The binder covered two patches on the bacterial large ribosomal subunit protein bL12: a largely hydrophobic face of the N-terminal helices, and a lysine-rich surface of the C-terminal domain.

Target sequence: MSKVESILKELKDLTLVEASELVKAIEEEFDVSAVAAPVAMAAGPVAGGETAVVEEKSEFTVKVTEVPADKKIAVIKAVKNILNIGLAEAKSKVESAPFVVAENVKKEDAEQYKTDLSGAGATVAME

The starting design was a 66-residue minibinder: PTLAELKAELRGVARDYLGAVQEVTEEPSEDSEELLGTAAELLVPAVRAAMRGREEERRRRHHHHQ

A model of the two together, with the target as the first chain:
């Protein structure tokens, strides 16, 4: 049908070798660098200074309560960026909604998360 | 968004796409195939945004030079 739909279909059909070559071509075209399978683990979270223990300063919890099916992908992207986790983990979290994005964060951070997630299309509660 | 921000996003989604293809290759399942679809749907707009940002940056430099 459309050129974009054809490209998406092709992207889903590529082998790993072909996908690797495509990504290398994209990297060269835009002068960016994406390494295959980096061990950028998000499983051990708090790659440093998680402020979840600061009760005296931050008291807001940000939850995603509902994700429209039409906006699922946009919300997944937002969650991935906020939590700095892999796409697979972000997708799993969004599919498990409602879920807590962050606990015990500053008001400023909680408002930013809420803005980002609501802008992506999610229903967000800040407590 | 700046061109640098668009390139950074493109790098991230390209990395996610390649990882999704690897996952389908190693563990084919409904979940891994859906993840690949998600990654592909993020990759195409990121590439187009980077292309548009590069074109805009060239036009701004040309126009600004005048």
């Amino acid at each position: 049908m459309s050129k974009v739909e054809s490209i998406l279909k092709e992207l889903k059909d590529l082998t790993l070798v072909e996908a690797s070559e495509l990504v290398k071509a994209i990297e060269e075209e835009f002068d960016v660098s994406a390494v295959a399978a980096p061990v950028a683990m998000a499983a051990g979270p708090v790659a440093g200074g998680e402020t979840a223990v600061v009760e005296e300063k931050s008291e807001f919890t940000v939850k995603v309560t509902e994700v429209p099916a039409d906006k699922k992908i946009a919300v997944i992207k937002a969650v991935k960026n906020i939590l700095n986790i892999g796409l697979a983990e972000a997708k799993s979290k969004v599919e498990s909604a409602p879920f807590v994005v962050a606990e015990n964060v500053k008001k400023e951070d909680a408002e930013q998360y809420k803005t980002d997630l609501s802008g992506a299309g999610a229903t967000v509660a800040m407590e | 968004p700046t061109l640098a921000e668009l390139k950074a996003e493109l790098r991230g989604v390209a990395r996610d796409y390649l990882g999704a293809v690897q996952e389908v290759t190693e563990e084919p399942s409904e979940d891994s195939e859906e993840l690949l679809g998600t990654a592909a749907e993020l990759l195409v707009p990121a590439v187009r945004a980077a292309m548009r940002g590069r074109e805009e940056e060239r036009r701004r430099r040309h126009h600004h030079h005048q």

Both binder helices contributed, covering target Leu11, Ala19, Ile26 and Phe30 in the first patch and Ile73, Lys77 and Leu87 in the second. All structures and effects described here were predicted by modelling, and none was checked by experiment. Each round was compared with the working design, the best one up to that point.

## Round 1: Y17F + A50V

Y17F + A50V ranked far lower than the start and was dropped. Binder Tyr17 had hydrogen-bonded to the backbone of target Leu11, while binder Ala50 lay against target Phe30. Phenylalanine lacks the hydroxyl and valine needs more room. Either could have mattered, but the variant could not be placed reliably on the target.

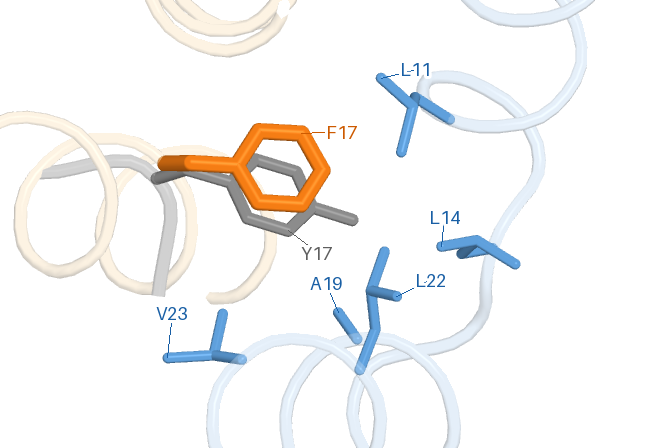
Y17F, with the old side chain gray, the new one orange, and target residues including Leu11, Ala19 and Val23 blue. In every panel, a dashed line is a polar contact in that particular model; the discussion ignores those that don't recur across predictions.

## Round 2: K7R

K7R was predicted to be harmless but no better, so lysine stayed. Both side chains hydrogen-bonded to the backbone of target Phe30 and rested against Val32. Arginine added a salt bridge to target Asp31, apparently of little value.

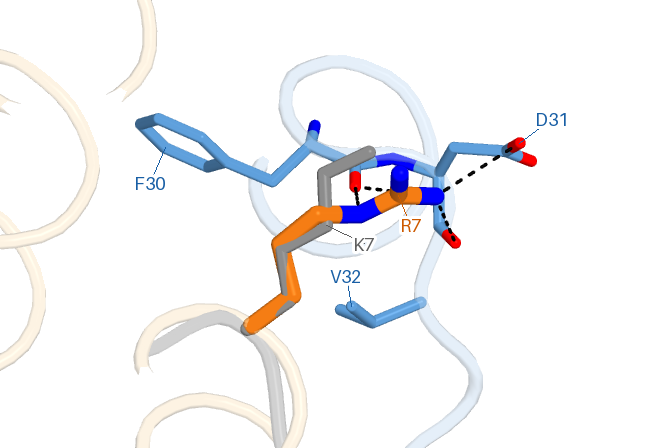
K7R beside target Phe30, Asp31 and Val32.

## Round 3: L10E + L42A + A50R

L10E + L42A + A50R was predicted to impair binding severely and was discarded. Binder Leu10 had covered target Ile26 and, with binder Ala50, target Phe30; binder Leu42 had met target Ile73 and Lys77. No dependable binding geometry emerged. Charges on a hydrophobic face were plausibly costly, though shortening position 42 may have contributed.

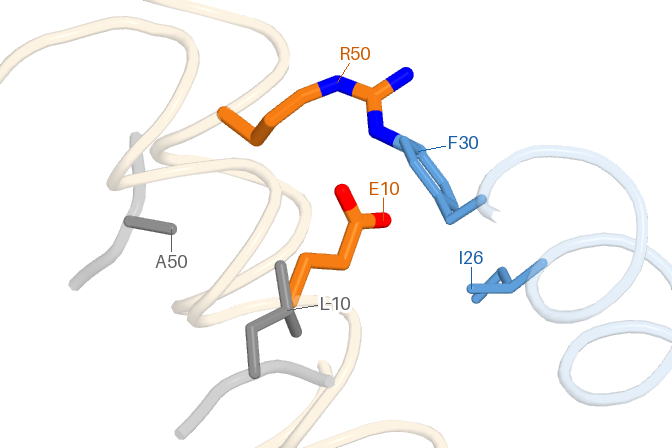
L10E and A50R near target Ile26 and Phe30.

## Round 4: E34F + V47I

With E34F + V47I the modelled interface deteriorated, and neither was kept. Binder Glu34 had formed salt bridges with target Lys72 and Lys91, whereas phenylalanine found no stable partner. Binder Thr38 and Glu41 also left target Ile73. Isoleucine preserved the contact with target Phe30, suggesting, without proving, that the trouble lay at position 34.

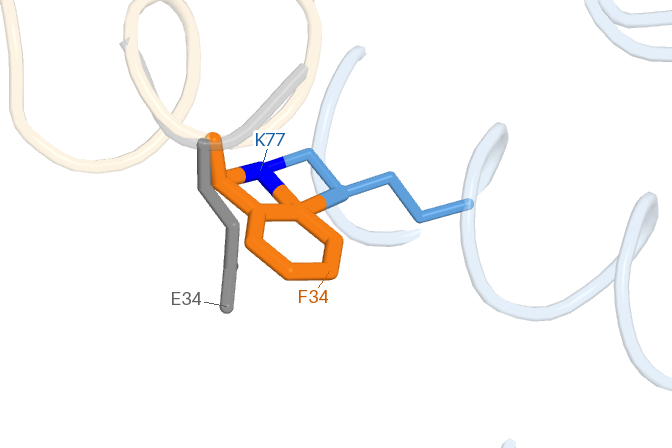
E34F near target Lys77, with the old binder superimposed on the new pose.

## Round 5: T38Y + M51R

T38Y + M51R ranked higher and became the working design. In the binder's second helix, Thr38 had touched target Ile73 and Leu87; tyrosine lay against Lys77 and Leu87, its broad ring perhaps suiting their aliphatic chains. Binder Arg51 met target Phe30 as methionine had. Elsewhere, binder Asp16 gained a hydrogen bond to the backbone of target Leu87, binder Glu23 paired with target Lys91, and binder Glu34 lost target Lys72. Neither substitution was tested alone.

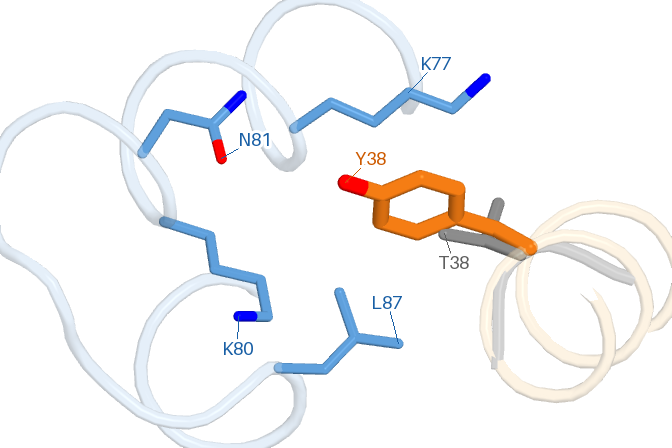
T38Y among target Lys77, Lys80, Asn81 and Leu87, with the old binder superimposed on the new pose.

## Round 6: R11H

R11H left the ranking essentially unchanged and was not adopted. Binder Arg11 had hydrogen-bonded to the backbone of target Val35. Histidine instead leaned on Val32 in the same target loop, seemingly an even trade.

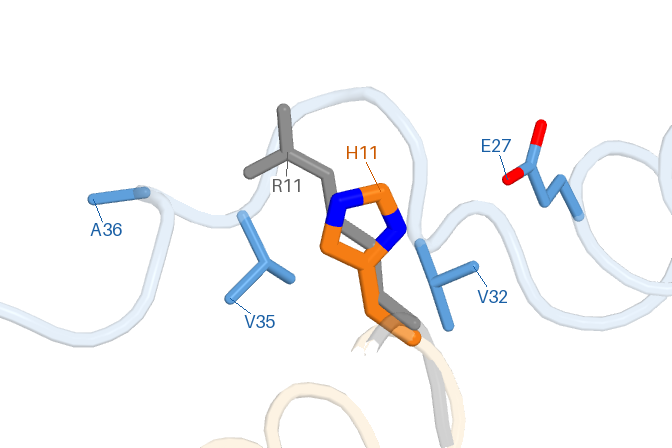
R11H with target Glu27, Val32, Val35 and Ala36.

## Round 7: D16N

D16N was predicted to improve binding and was carried forward. Binder Asp16, in the first helix, had sat against target Gly86 and Leu87; asparagine hydrogen-bonded to the backbone of target Asp70 instead. Binder Glu9 and Val13 gained contacts with that loop, although salt bridges to target Lys72 and Lys91 disappeared. Unlike a carboxylate, the neutral amide can donate hydrogen bonds, which may have favored this new seating.

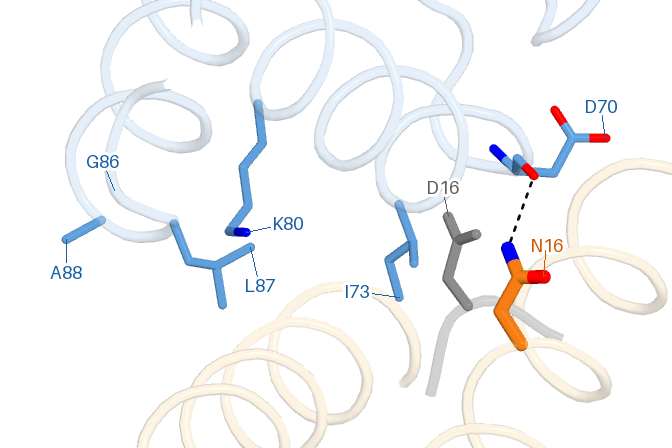
D16N with target Asp70, Ile73, Lys80, Gly86 and Leu87.

## Round 8: L18I + R54E

L18I + R54E ranked far worse and was set aside. Isoleucine retained the contacts with target Ala19 and Ser20 and added Val23. Binder Arg54 had held target Glu29 through a salt bridge and a backbone hydrogen bond, and glutamate replaced these with like-charge repulsion. That reversal seemed the likelier cause, though it was not isolated.

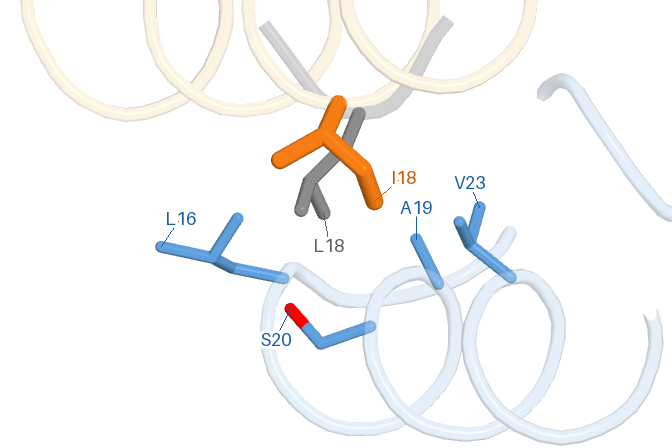
L18I against target Leu16, Ala19, Ser20 and Val23.

## Round 9: V21T

V21T was predicted to be very harmful, so valine remained. Threonine, nearly identical in shape, still touched target Leu16 and Ala19, so burying its hydroxyl against nonpolar side chains was a plausible cost. Farther away, binder Val13 lost target Ala69 and Asp70.

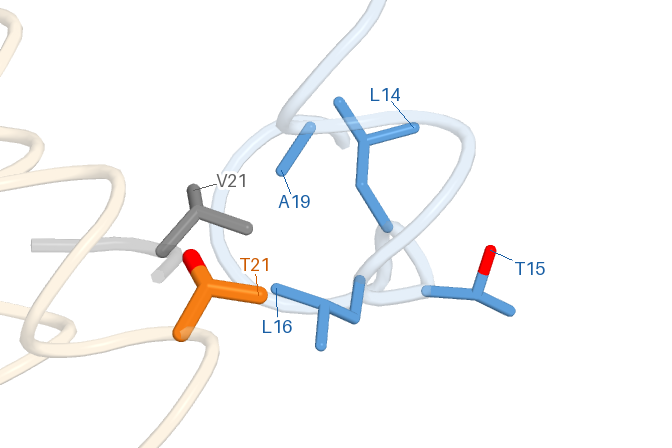
V21T beside target Leu14, Thr15, Leu16 and Ala19.

## Round 10: E9V + E33R + E34M

The modelled interface improved with E9V + E33R + E34M, and all three entered the working design. Binder Met34 gave up glutamate's salt bridge to target Lys91 but kept Leu87 and added Ala88, a nonpolar spot that may suit a flexible hydrophobic chain. Binder Val9 only grazed target Ala69, where glutamate had rested, and position 33 had no lasting contact before or after. The binder also became less acidic, and these contributions could not be separated.

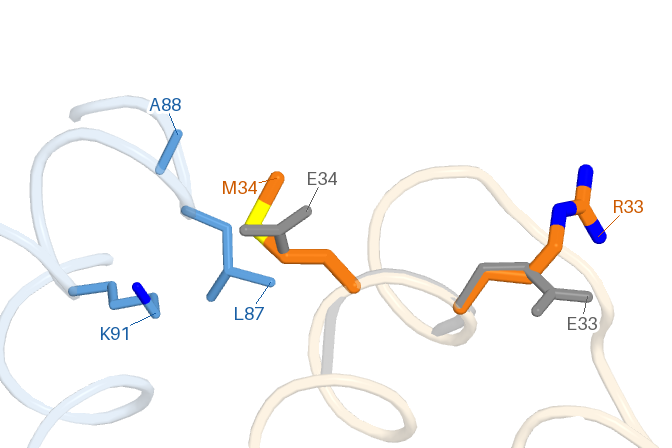
E34M and E33R with target Leu87, Ala88 and Lys91.

## Round 11: R11S + R15Y + R51Q

R11S + R15Y + R51Q ranked much lower and was dropped. Binder Arg15 had formed a salt bridge with target Glu27; tyrosine lay along target Ala34 to Ala36 instead. Serine exchanged contact with target Val32 for a hydrogen bond to the Ser33 backbone, and glutamine stayed on target Phe30. Removing positive charges near an acidic stretch may have outweighed the new contacts.

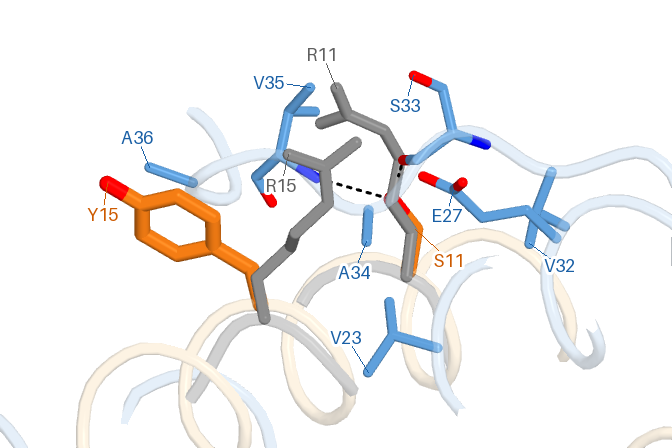
R11S and R15Y near target Val23, Glu27 and Val32 to Ala36.

## Round 12: R11H + T25N + P45A

R11H + T25N + P45A ranked level with the working design, which stood. Histidine kept target Val32 and hydrogen-bonded to Glu27, while binder Lys7 lost its hydrogen bond to target Phe30. Binder position 25 still only brushed target Leu16, and position 45 remained unengaged.

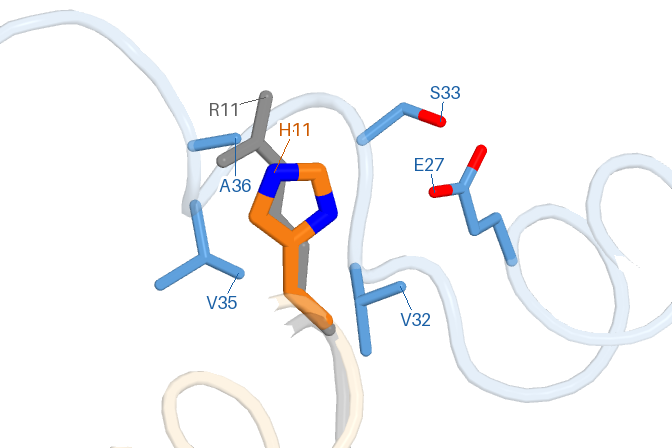
R11H beside target Glu27, Val32, Ser33 and Val35.

## Round 13: R11H

R11H alone, on the updated working design, was predicted to be neutral and was not kept. Histidine touched target Glu27 and Val35 as well as arginine's partner Val32, but the wider contact brought no evident advantage.

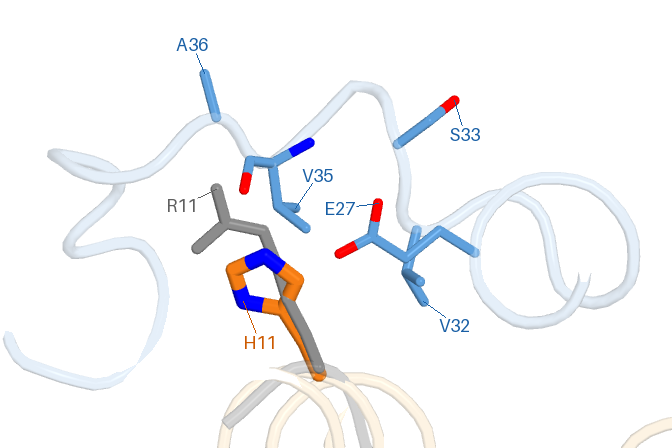
R11H among target Glu27, Val32, Val35 and Ala36.

## Round 14: E23L + L36F

E23L + L36F was predicted to impair binding greatly and was rejected. Binder Glu23 had paired with target Lys77, and binder Leu36 had rested against target Lys12. The lost charge or added bulk could have been responsible, but the modelled placement was too uncertain to tell.

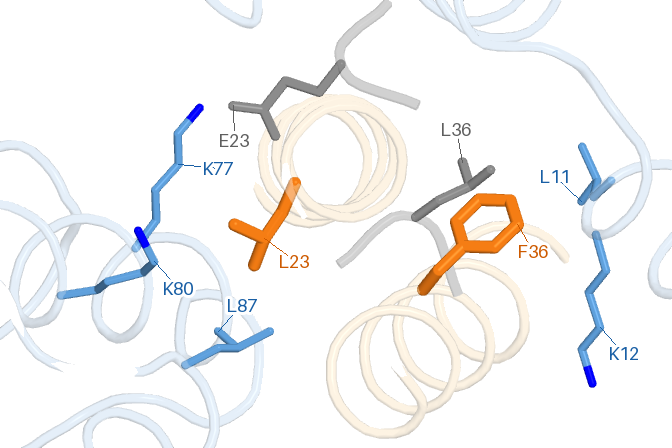
L36F and E23L with target Leu11, Lys12, Lys77, Lys80 and Leu87.

## Round 15: R11H + T25N + R48M

The ranking hardly moved with R11H + T25N + R48M, and none was retained. Histidine stayed on target Val32, asparagine skimmed target Leu16, and methionine lost arginine's faint contact with target Val4. These binder positions appeared peripheral.

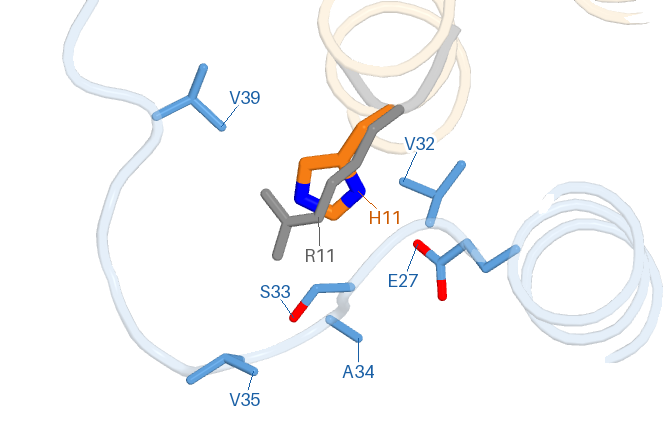
R11H near target Glu27, Val32, Ala34 and Val35.

## Round 16: P45A

P45A was predicted to be harmless, without enough gain to replace proline. Neither residue engaged the target, though binder Val44 picked up target Leu8. Alanine usually suits a helix better, but no benefit showed here.

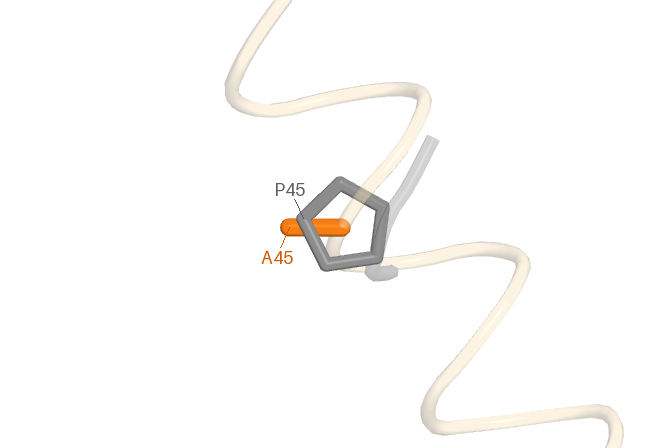
P45A, with no target residue near enough to be drawn.

## Round 17: V21Y + A39T + A40L

The modelled interface deteriorated sharply with V21Y + A39T + A40L, and the set was discarded. Tyrosine added hydrogen bonds to the backbone of target Leu14 and Thr15, threonine settled against target Ile73, and leucine reached target Lys12 as well as Leu11. However, binder Tyr17 lost its hydrogen bond to target Leu11, and binder Arg15 its salt bridge to target Glu27. The larger side chains may have pushed established contacts apart.

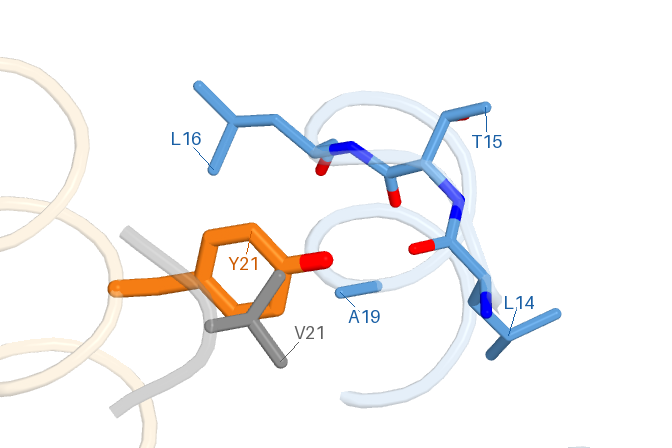
V21Y against target Leu14, Thr15, Leu16 and Ala19.

## Round 18: R11H + P45A

R11H + P45A ranked neither higher nor lower and was not adopted. Histidine kept target Val32, added Ala36 and hydrogen-bonded to Glu27, while alanine found no partner. The pair behaved as each substitution had alone.

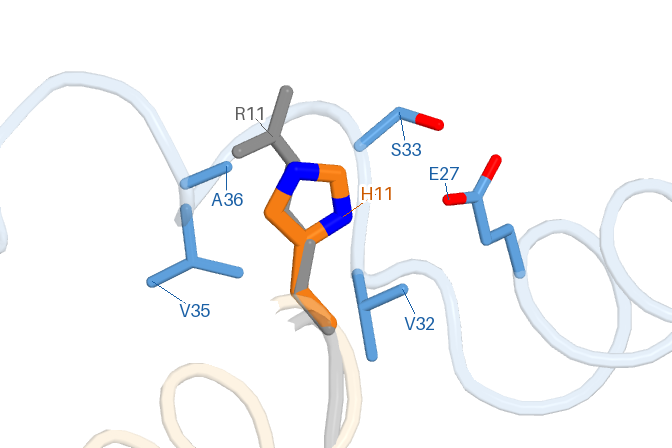
R11H with target Glu27, Val32, Ser33 and Ala36.

## What the target wants

The best design came from round 10, carried E9V + D16N + E33R + E34M + T38Y + M51R, and ranked far higher than the start.

Final sequence: PTLAELKAVLRGVARNYLGAVQEVTEEPSEDSRMLLGYAAELLVPAVRAARRGREEERRRRHHHHQ

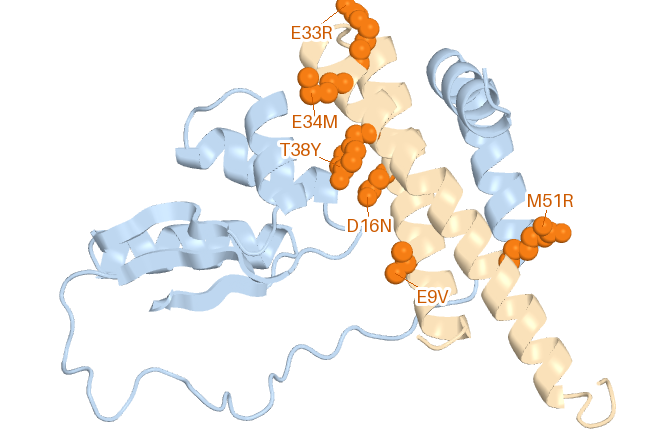
The final complex, with the target pale blue, the binder pale orange and side chains that differ from the start as orange spheres.

On the N-terminal patch, the predictions favored a closely fitted hydrophobic surface. Binder Leu10, Val47 and Ala50 surrounded target Phe30, binder Tyr17 hydrogen-bonded to the backbone of target Leu11, and compact, nonpolar binder Val21 sat on target Leu16 and Ala19. At the rim, binder Arg15 and Arg54 complemented target Glu27 and Glu29. Of these binder positions, only 21 was tested alone.

On the C-terminal patch, the clearest preference was for a neutral amide at binder position 16. Binder Met34 and Tyr38 arrived in favorable combinations, the methionine covering target Leu87 and Ala88, and the tyrosine ending up among target Lys72, Ile76 and Lys91, hydrogen-bonded to Glu95.

The predictions argued against threonine at binder position 21 and, less directly, against charges at 10 and 50, added bulk around 21 and 40, and loss of the rim salt bridges. Extra contacts with the loop around target Val32 brought no predicted gain.